# Designing an antibody Fv against a PadR-like regulator

The target is a PadR-like family transcriptional regulator from Sphingomonadales, possibly a single domain of the protein.

Target sequence: MRKARAPSKATRSALISLLNASEGKYGYEIMREAGIGPGTLYPMLARLEDQEILVSRWQEASVEGRPPRHIYELTKTGRIFAQSLVDATHLAPAPQLKPKSA

Starting Fv: VH: QVQLQESGPGLVKPSQTLSLTCSFSGFSLSTDDSELGWIRQPSGKGLEWLAHIFEAEMIDYNPSLKSRLTISKDTSKNQVSLKITSVTAADTAVYFCAHAEGVWFIAYYWGQGTLVTVSS VL: DIQMTQSTSSLSASVGDRVTITCRASQSVGNSLNWYQQKPGKAVKLLIYYSTKLSSGVPSRFSGSGSGTDYTLTISSLQQEDFATYFCQQGNYAYLTFGQGTKLEIK

Computed backbone of the complex, before any changes:
């Protein structure tokens, strides 16, 4: 079957935001860079985590009175996938990474 | 110290527009990464999310009510407002504003609520 | 659209009891599940966020557990001030939804 479908514009933008991070990003940073609201972003991040495209962890707040932050980071597989989206956007037809199913 | 205070009209007649304001201190809309939202509770019933706003362009509304809702913020006054058009008795509820930081909508700070009654 | 179901609408218990309140999501919510306490005429308080994490200032007798679709709030030794209604809430899918609430009453 399996020609993988291109992710939505919102999903592509969120993945590219995370690709540019060396140590992960907070949800607010991703929302700002991708231009999407929390009602769209957080379900998307949950699906991507279920697919093992990203992982998340809690970072303790250093300032009293602020809640901890949830940091999202691409997995190794997720970085390869996100990079293939960037390469396809730059359009040179070689080399394409095609998502595969076994 | 984060504090939120709802302000509303108390009584509104059917078909009018309900306007609510949340005033807050202990953070700034212009410099803090935070979400603000509105939740309501009809008497003896559960909680219903209405809307939240992160930035002026990043707004989500409850889809069942979307056509009647407008959320906005005024950073110079440190306020967030909600309007509900064409109100009916079903809009009678306690209205809460809530504040989230650092994560998607975890309502970490709530106001005390303001009762709005829709009655002739 | 995700439904959050609290199968018990009212629960009676005595001071000192261990109390467990359950919440089930119609789909996995990826640990993005919060618990709130509400008393009549008072502001809602966040107790537990992200399934297991205790909110600041909440007594350690409160704990949360679960994953996927099934979540619990536990009060290890019920105190008189814990007499309240408890709501679960998911924020993992499109629109925030709350459970119907479980009213905890002293008997």
């Amino acid at each position: 079957m399996r020609k993988a479908r291109a992710p939505s514009k919102a999903t592509r933008s969120a993945l590219i935001s995370l690709l540019n991070a060396s140590e992960g990003k907070y949800g607010y940073e991703i929302m700002r860079e991708a231009g999407i609201g929390p009602g769209t972003l957080y379900p998307m991040l949950a699906r991507l985590e279920d697919q093992e495209i990203l992982v998340s962890r809690w970072q303790e707040a250093s300032v009293e009175g602020r809640p901890p932050r949830h940091i999202y980071e691409l997995t190794k597989t997720g970085r390869i996938f996100a990079q293939s989206l960037v390469d396809a956007t730059h359009l040179a037809p070689a080399p394409q990474l095609k998502p595969k199913s076994a | 110290q984060v504090q939120l205070q709802e302000s509303g009209p108390g009584l509104v007649k059917p078909s009018q527009t309900l306007s609510l304001t949340c005033s807050f201190s202990g953070f700034s809309l212009s410099t803090d990464d935070s979400e603000l939202g509105w939740i309501r509770q009809p008497s003896g019933k559960g909680l219903e999310w209405l809307a939240h706003i992160f930035e002026a362009e990043m707004i989500d509304y409850n889809p069942s009510l979307k056509s009647r809702l407008t959320i906005s913020k005024d950073t110079s006054k440190n306020q967030v407002s909600l309007k509900i058009t064409s109100v009916t008795a079903a809009d009678t509820a306690v209205y809460f504003c809530a504040h989230a930081e650092g994560v998607w909508f975890i309502a970490y700070y709530w106001g005390q609520g303001t009762l709005v009654t829709v009655s002739s | 659209d995700i439904q959050m179901t609290q199968s018990t609408s009212s629960l009676s218990a005595s001071v000192g009891d261990r109390v467990t309140i359950t919440c089930r999501a119609s789909q996995s919510v990826g640990n993005s599940l919060n618990w709130y306490q509400q008393k009549p005429g008072k502001a809602v308080k966040l107790l537990i966020y992200y399934s297991t994490k205790l909110s600041s200032g909440v007594p350690s007798r409160f704990s949360g557990s679960g994953s996927g679709t099934d979540y619990t709030l536990t009060i290890s030794s019920l105190q008189q001030e814990d007499f309240a209604t408890y709501f679960c809430q998911q924020g993992n899918y499109a629109y925030l939804t709350f459970g119907q609430g479980t009213k905890l009453e002293i008997k």

The site spans helical residues (Y28, R32, P38, Y42, P43), strand residues (W58, R69, H70, Y72) and a loop from G65 to P68. Binder residues are marked HC (heavy chain) or LC (light chain), and unmarked residues belong to the target. Numbering runs sequentially along each chain. All structures and binding effects here are computed, not measured.

## Candidate 1

What does HC G102D/Y109T do in CDR-H3?

Result: Predicted affinity decreases sharply, so the starting Fv remains the working design. Originally, the HC G102 backbone hydrogen-bonds to Y28, and HC Y109 to the G65 backbone. The candidate cannot be placed reliably, so its contacts are unknown and neither change can be singled out.

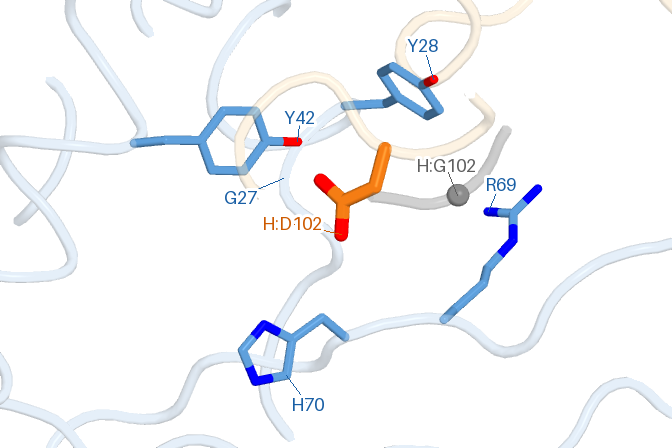
HC G102D is overlaid on the earlier pose near Y28, Y42 and R69, with the old residue gray, the new one orange and the target blue. Each close-up shows one of several predicted models, with close polar atoms joined by dashes; the text goes by what most predictions agree on, which may be fewer bonds.

## Candidate 2

How does LC N92L fare in CDR-L3?

Result: It is predicted to stabilize the complex and joins the working design. Both side chains only graze Y42, P43 and A46, though leucine may better suit this largely nonpolar patch. Elsewhere, HC D33 gains contact with Y26, and HC W104 replaces HC H52 against P38.

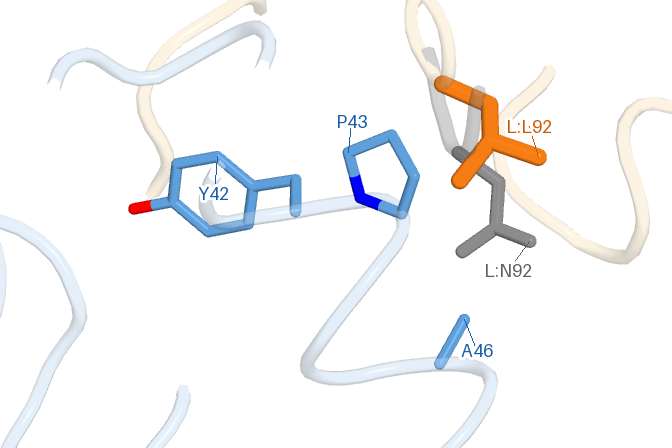
LC N92L is shown beside Y42, P43 and A46.

## Candidate 3

What follows from HC W104D/Y108F in CDR-H3?

Result: Predicted affinity increases, and both changes are kept. HC W104 lies against P38 and Y42, whereas aspartate touches Y42 and hydrogen-bonds to H70, with HC F105 taking over P38. Without its hydroxyl, the HC 108 ring covers P68 as well as P67. Either the polar bond or the proline packing could supply the gain.

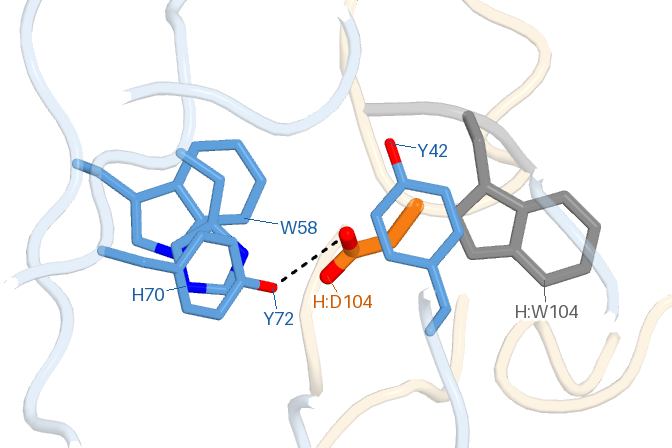
HC W104D appears with Y42, W58, H70 and Y72, the old binder overlaid on the new pose.

## Candidate 4

What if HC E101D is paired with LC L92R?

Result: The pair scores far below the working design and is dropped. In CDR-H3, the shorter acid keeps the R66 salt bridge and adds one to R69. The arginine leaves P43 for A46 and a salt bridge with D50. Losing leucine's packing may outweigh these gains, but the effects are not separated.

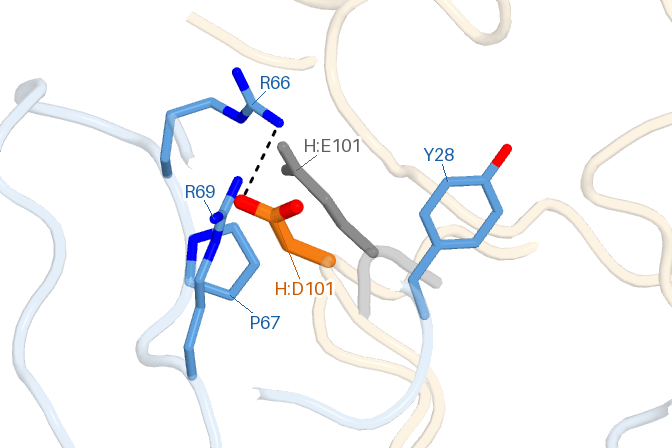
HC E101D is shown with Y28, R66, P67 and R69.

## Candidate 5

How does CDR-H2 respond to HC E55D/E57W?

Result: The changes are predicted to be deleterious and are not kept. HC 55 trades its salt bridge with R32 for a hydrogen bond to Y28, while HC 57 makes no lasting target contact in either form.

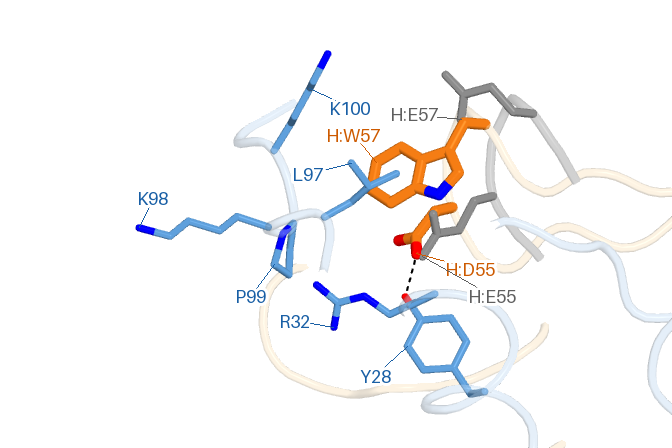
HC E55D/E57W appears with Y28, R32 and target residues L97 to K100.

## Candidate 6

What does HC E57W do alone?

Result: Predicted affinity decreases, so glutamate stays. Neither residue steadily touches the target, so contacts do not explain the loss. Negative charge may help at a distance near this arginine-rich site. This change could also account for candidate 5.

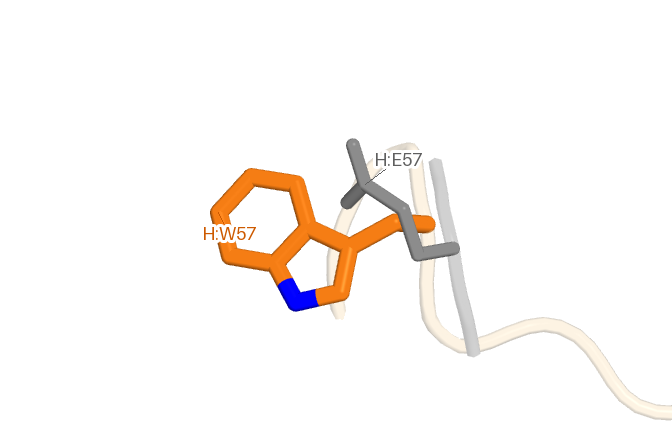
HC E57W is shown with no target residue near enough to draw.

## Candidate 7

What is the effect of LC L92V?

Result: It is predicted to destabilize the complex strongly, and leucine is retained. Valine rests on A46 instead of P43, and a new hydrogen bond from LC Y50 to E49 does not compensate. The shorter, beta-branched side chain probably fits this helix surface less well.

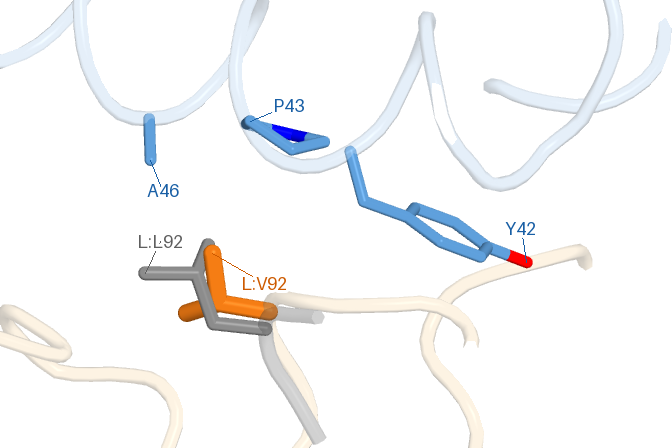
LC L92V is drawn beside Y42, P43 and A46.

## Candidate 8

How does HC E101I/Y109P fare in CDR-H3?

Result: It scores far below the working design and is discarded. No dependable pose emerges. Isoleucine cannot reproduce glutamate's salt bridge to R66, and proline lacks tyrosine's hydroxyl for bonding to the G65 backbone. Either loss could matter.

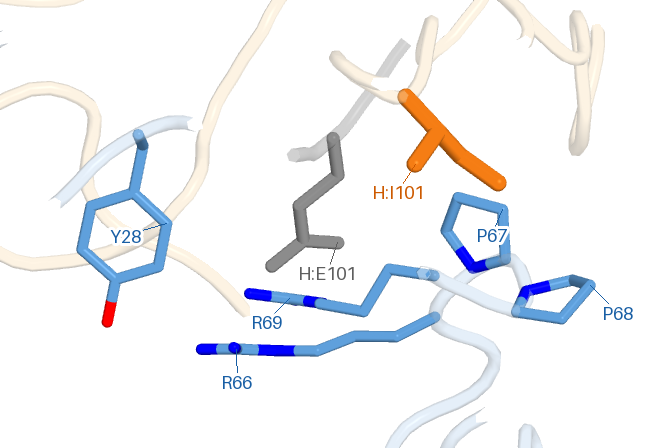
HC E101I is shown near Y28 and target residues R66 to R69.

## Candidate 9

What happens with HC F108Y and LC A94S?

Result: Predicted affinity decreases, and neither change is kept. The restored tyrosine holds P67 but loses P68, while LC 94 only skims G39 before and after. HC F105 also leaves P38 and Y42, although CDR-H1 gains bonds to R69. This fits a preference for phenylalanine at HC 108 without isolating it.

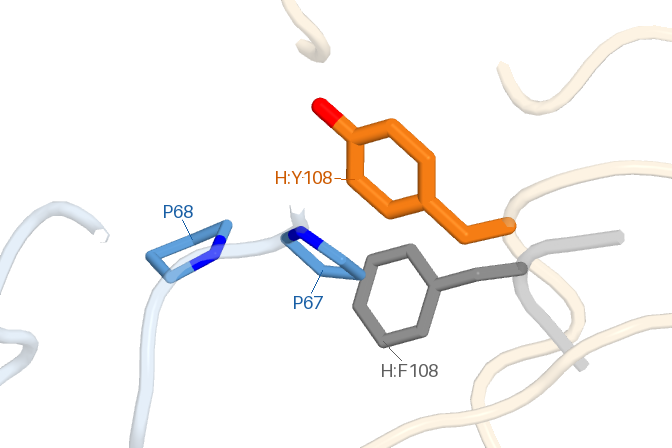
HC F108Y appears beside P67 and P68.

## Candidate 10

What comes of combining HC V103A with LC S32Y?

Result: The combination is predicted to be beneficial and becomes the working design. Valine only brushes Y28 and Y42, whereas alanine settles against Y28 and hydrogen-bonds to Y42 through its backbone. In CDR-L1, serine has no stable contact, but tyrosine reaches Y42 and H70 and hydrogen-bonds to Y72. HC D104 loses its bond to the H70 side chain. Trimming one residue and enlarging the other plausibly tightens the fit around Y42.

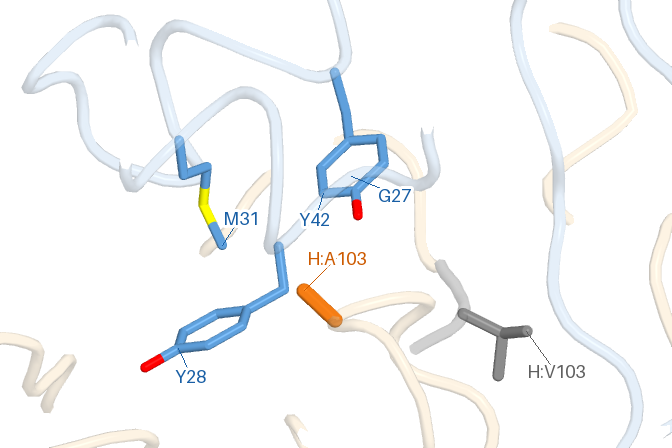
HC V103A is shown with G27, Y28, M31 and Y42, the old binder overlaid on the new pose.

## Candidate 11

How do HC E101I and LC A94M perform together?

Result: They are predicted to destabilize the complex and are set aside. Isoleucine touches R66 and P67 but forfeits the salt bridges to R66 and R69, and CDR-H1 loses contacts with both arginines. Methionine sits more closely against G39 than alanine does, apparently too little to offset the lost charge pairing.

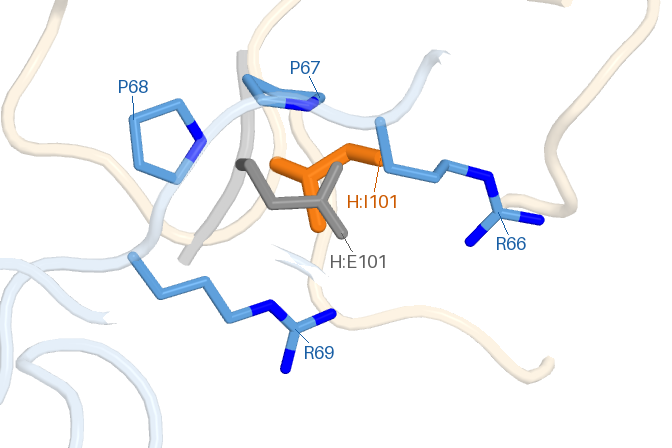
HC E101I is drawn with R66, P67, P68 and R69.

## Candidate 12

What does HC E55A/I106Y do?

Result: Predicted affinity decreases greatly, leaving the working design unchanged. Alanine gives up glutamate's side-chain contacts with Y28 and bonds through its backbone instead. In CDR-H3, tyrosine keeps W58 and adds P67 and the P68 backbone, but HC H99 loses P67 and HC D32 loses contacts with R66 and R69. The larger ring may displace its neighbors, or the missing acid may be responsible.

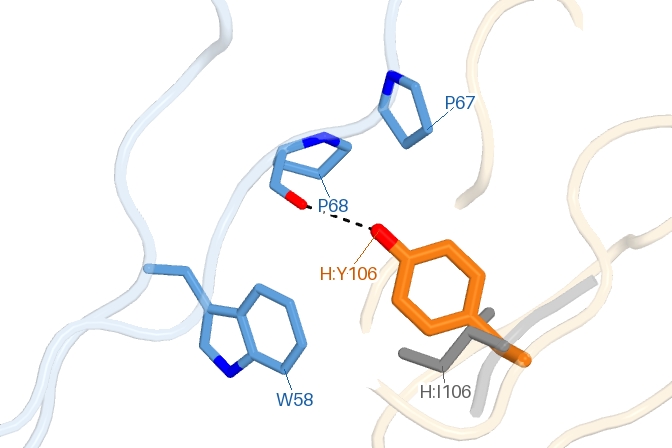
HC I106Y appears with W58, P67 and P68.

## Candidate 13

What if HC D33Y accompanies LC L92Y?

Result: The pair is predicted to be strongly deleterious and is dropped. In CDR-H1, tyrosine keeps Y26 and Y28 and reaches R69, but sacrifices the R32 salt bridge and the Y26 hydrogen bond. LC Y92 adds A46 to leucine's contacts with Y42 and P43. Lost charge pairing and excess bulk are both plausible causes.

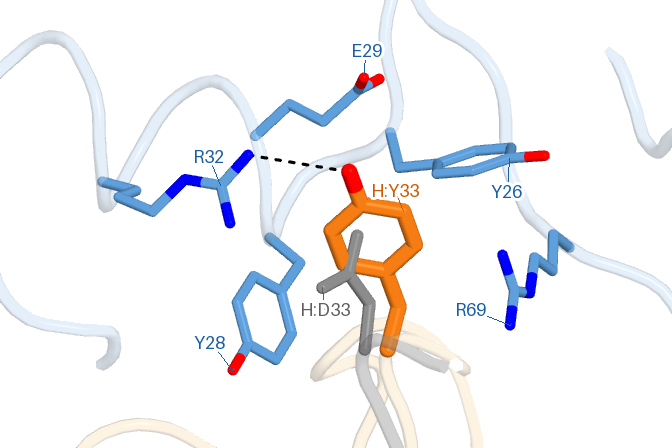
HC D33Y is shown among Y26, Y28, E29, R32 and R69.

## Candidate 14

How does HC S34Y/D60M compare?

Result: It scores below the working design and is not adopted. HC 34 swaps its hydrogen bond to R66 for a backbone bond to Y28, while HC D32 and HC E101 lose some arginine contacts. In CDR-H2, methionine rests on P38, which aspartate hardly reaches. Disruption around R66 and R69 may outweigh that packing.

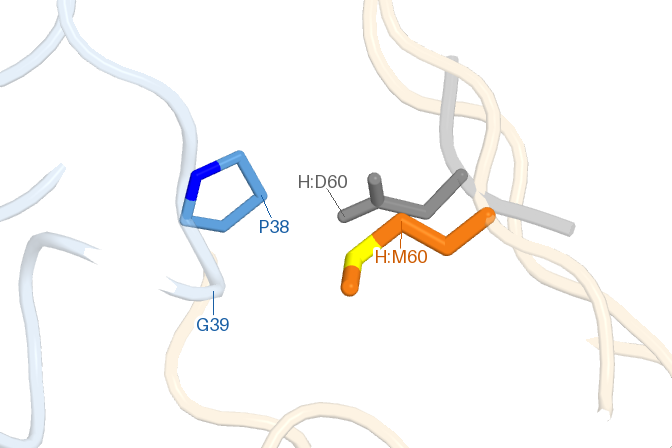
HC D60M is drawn beside P38 and G39.

## Candidate 15

What is the effect of HC E101Y/I106V?

Result: Predicted affinity decreases, and the working design stands. Tyrosine lies along R66, P67 and R69 without glutamate's salt bridges, and valine nearly loses isoleucine's contact with W58. The bond from HC S34 to R66 also disappears. Either change could contribute.

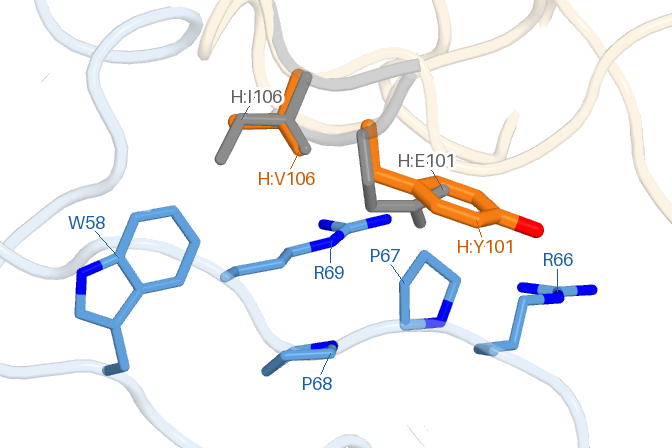
HC E101Y/I106V appears with W58 and target residues R66 to R69.

## Which design comes out best?

Candidate 10 scores far above the start. It carries HC V103A/W104D/Y108F and LC S32Y/N92L, and its interface is modelled with confidence.

Final Fv: VH: QVQLQESGPGLVKPSQTLSLTCSFSGFSLSTDDSELGWIRQPSGKGLEWLAHIFEAEMIDYNPSLKSRLTISKDTSKNQVSLKITSVTAADTAVYFCAHAEGADFIAFYWGQGTLVTVSS VL: DIQMTQSTSSLSASVGDRVTITCRASQSVGNYLNWYQQKPGKAVKLLIYYSTKLSSGVPSRFSGSGSGTDYTLTISSLQQEDFATYFCQQGLYAYLTFGQGTKLEIK

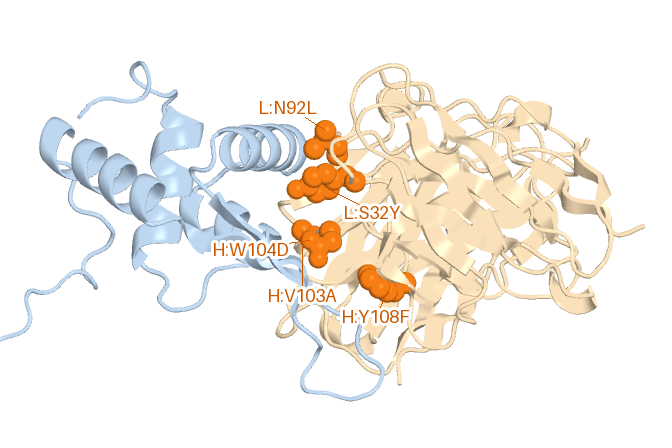
The final complex shows the target in pale blue and the binder in pale orange, with side chains that differ from the start as orange spheres.

## What does this target want from a binder?

The predictions favor acids facing the target's arginines: HC D32 and HC E101 at R66 and R69, supported by HC S34, and HC D33 at R32. They favor small residues at HC 102 and HC 103 beside Y28, and aspartate at HC 104 near H70.

Elsewhere they favor aromatic or aliphatic packing: HC F108 on P67 and P68, HC F54 and HC F105 on P38, LC Y32 on Y42 and H70, and HC I106, LC Y49 and LC Y50 on W58. Leucine at LC 92, beside P43, has the most direct support, since the other preferences rest on paired changes or modelled contacts alone.

The predictions argue against valine at LC 92, tryptophan at HC 57 and, less directly, trading salt bridges for uncharged bulk. Added contacts do not by themselves mean higher predicted affinity.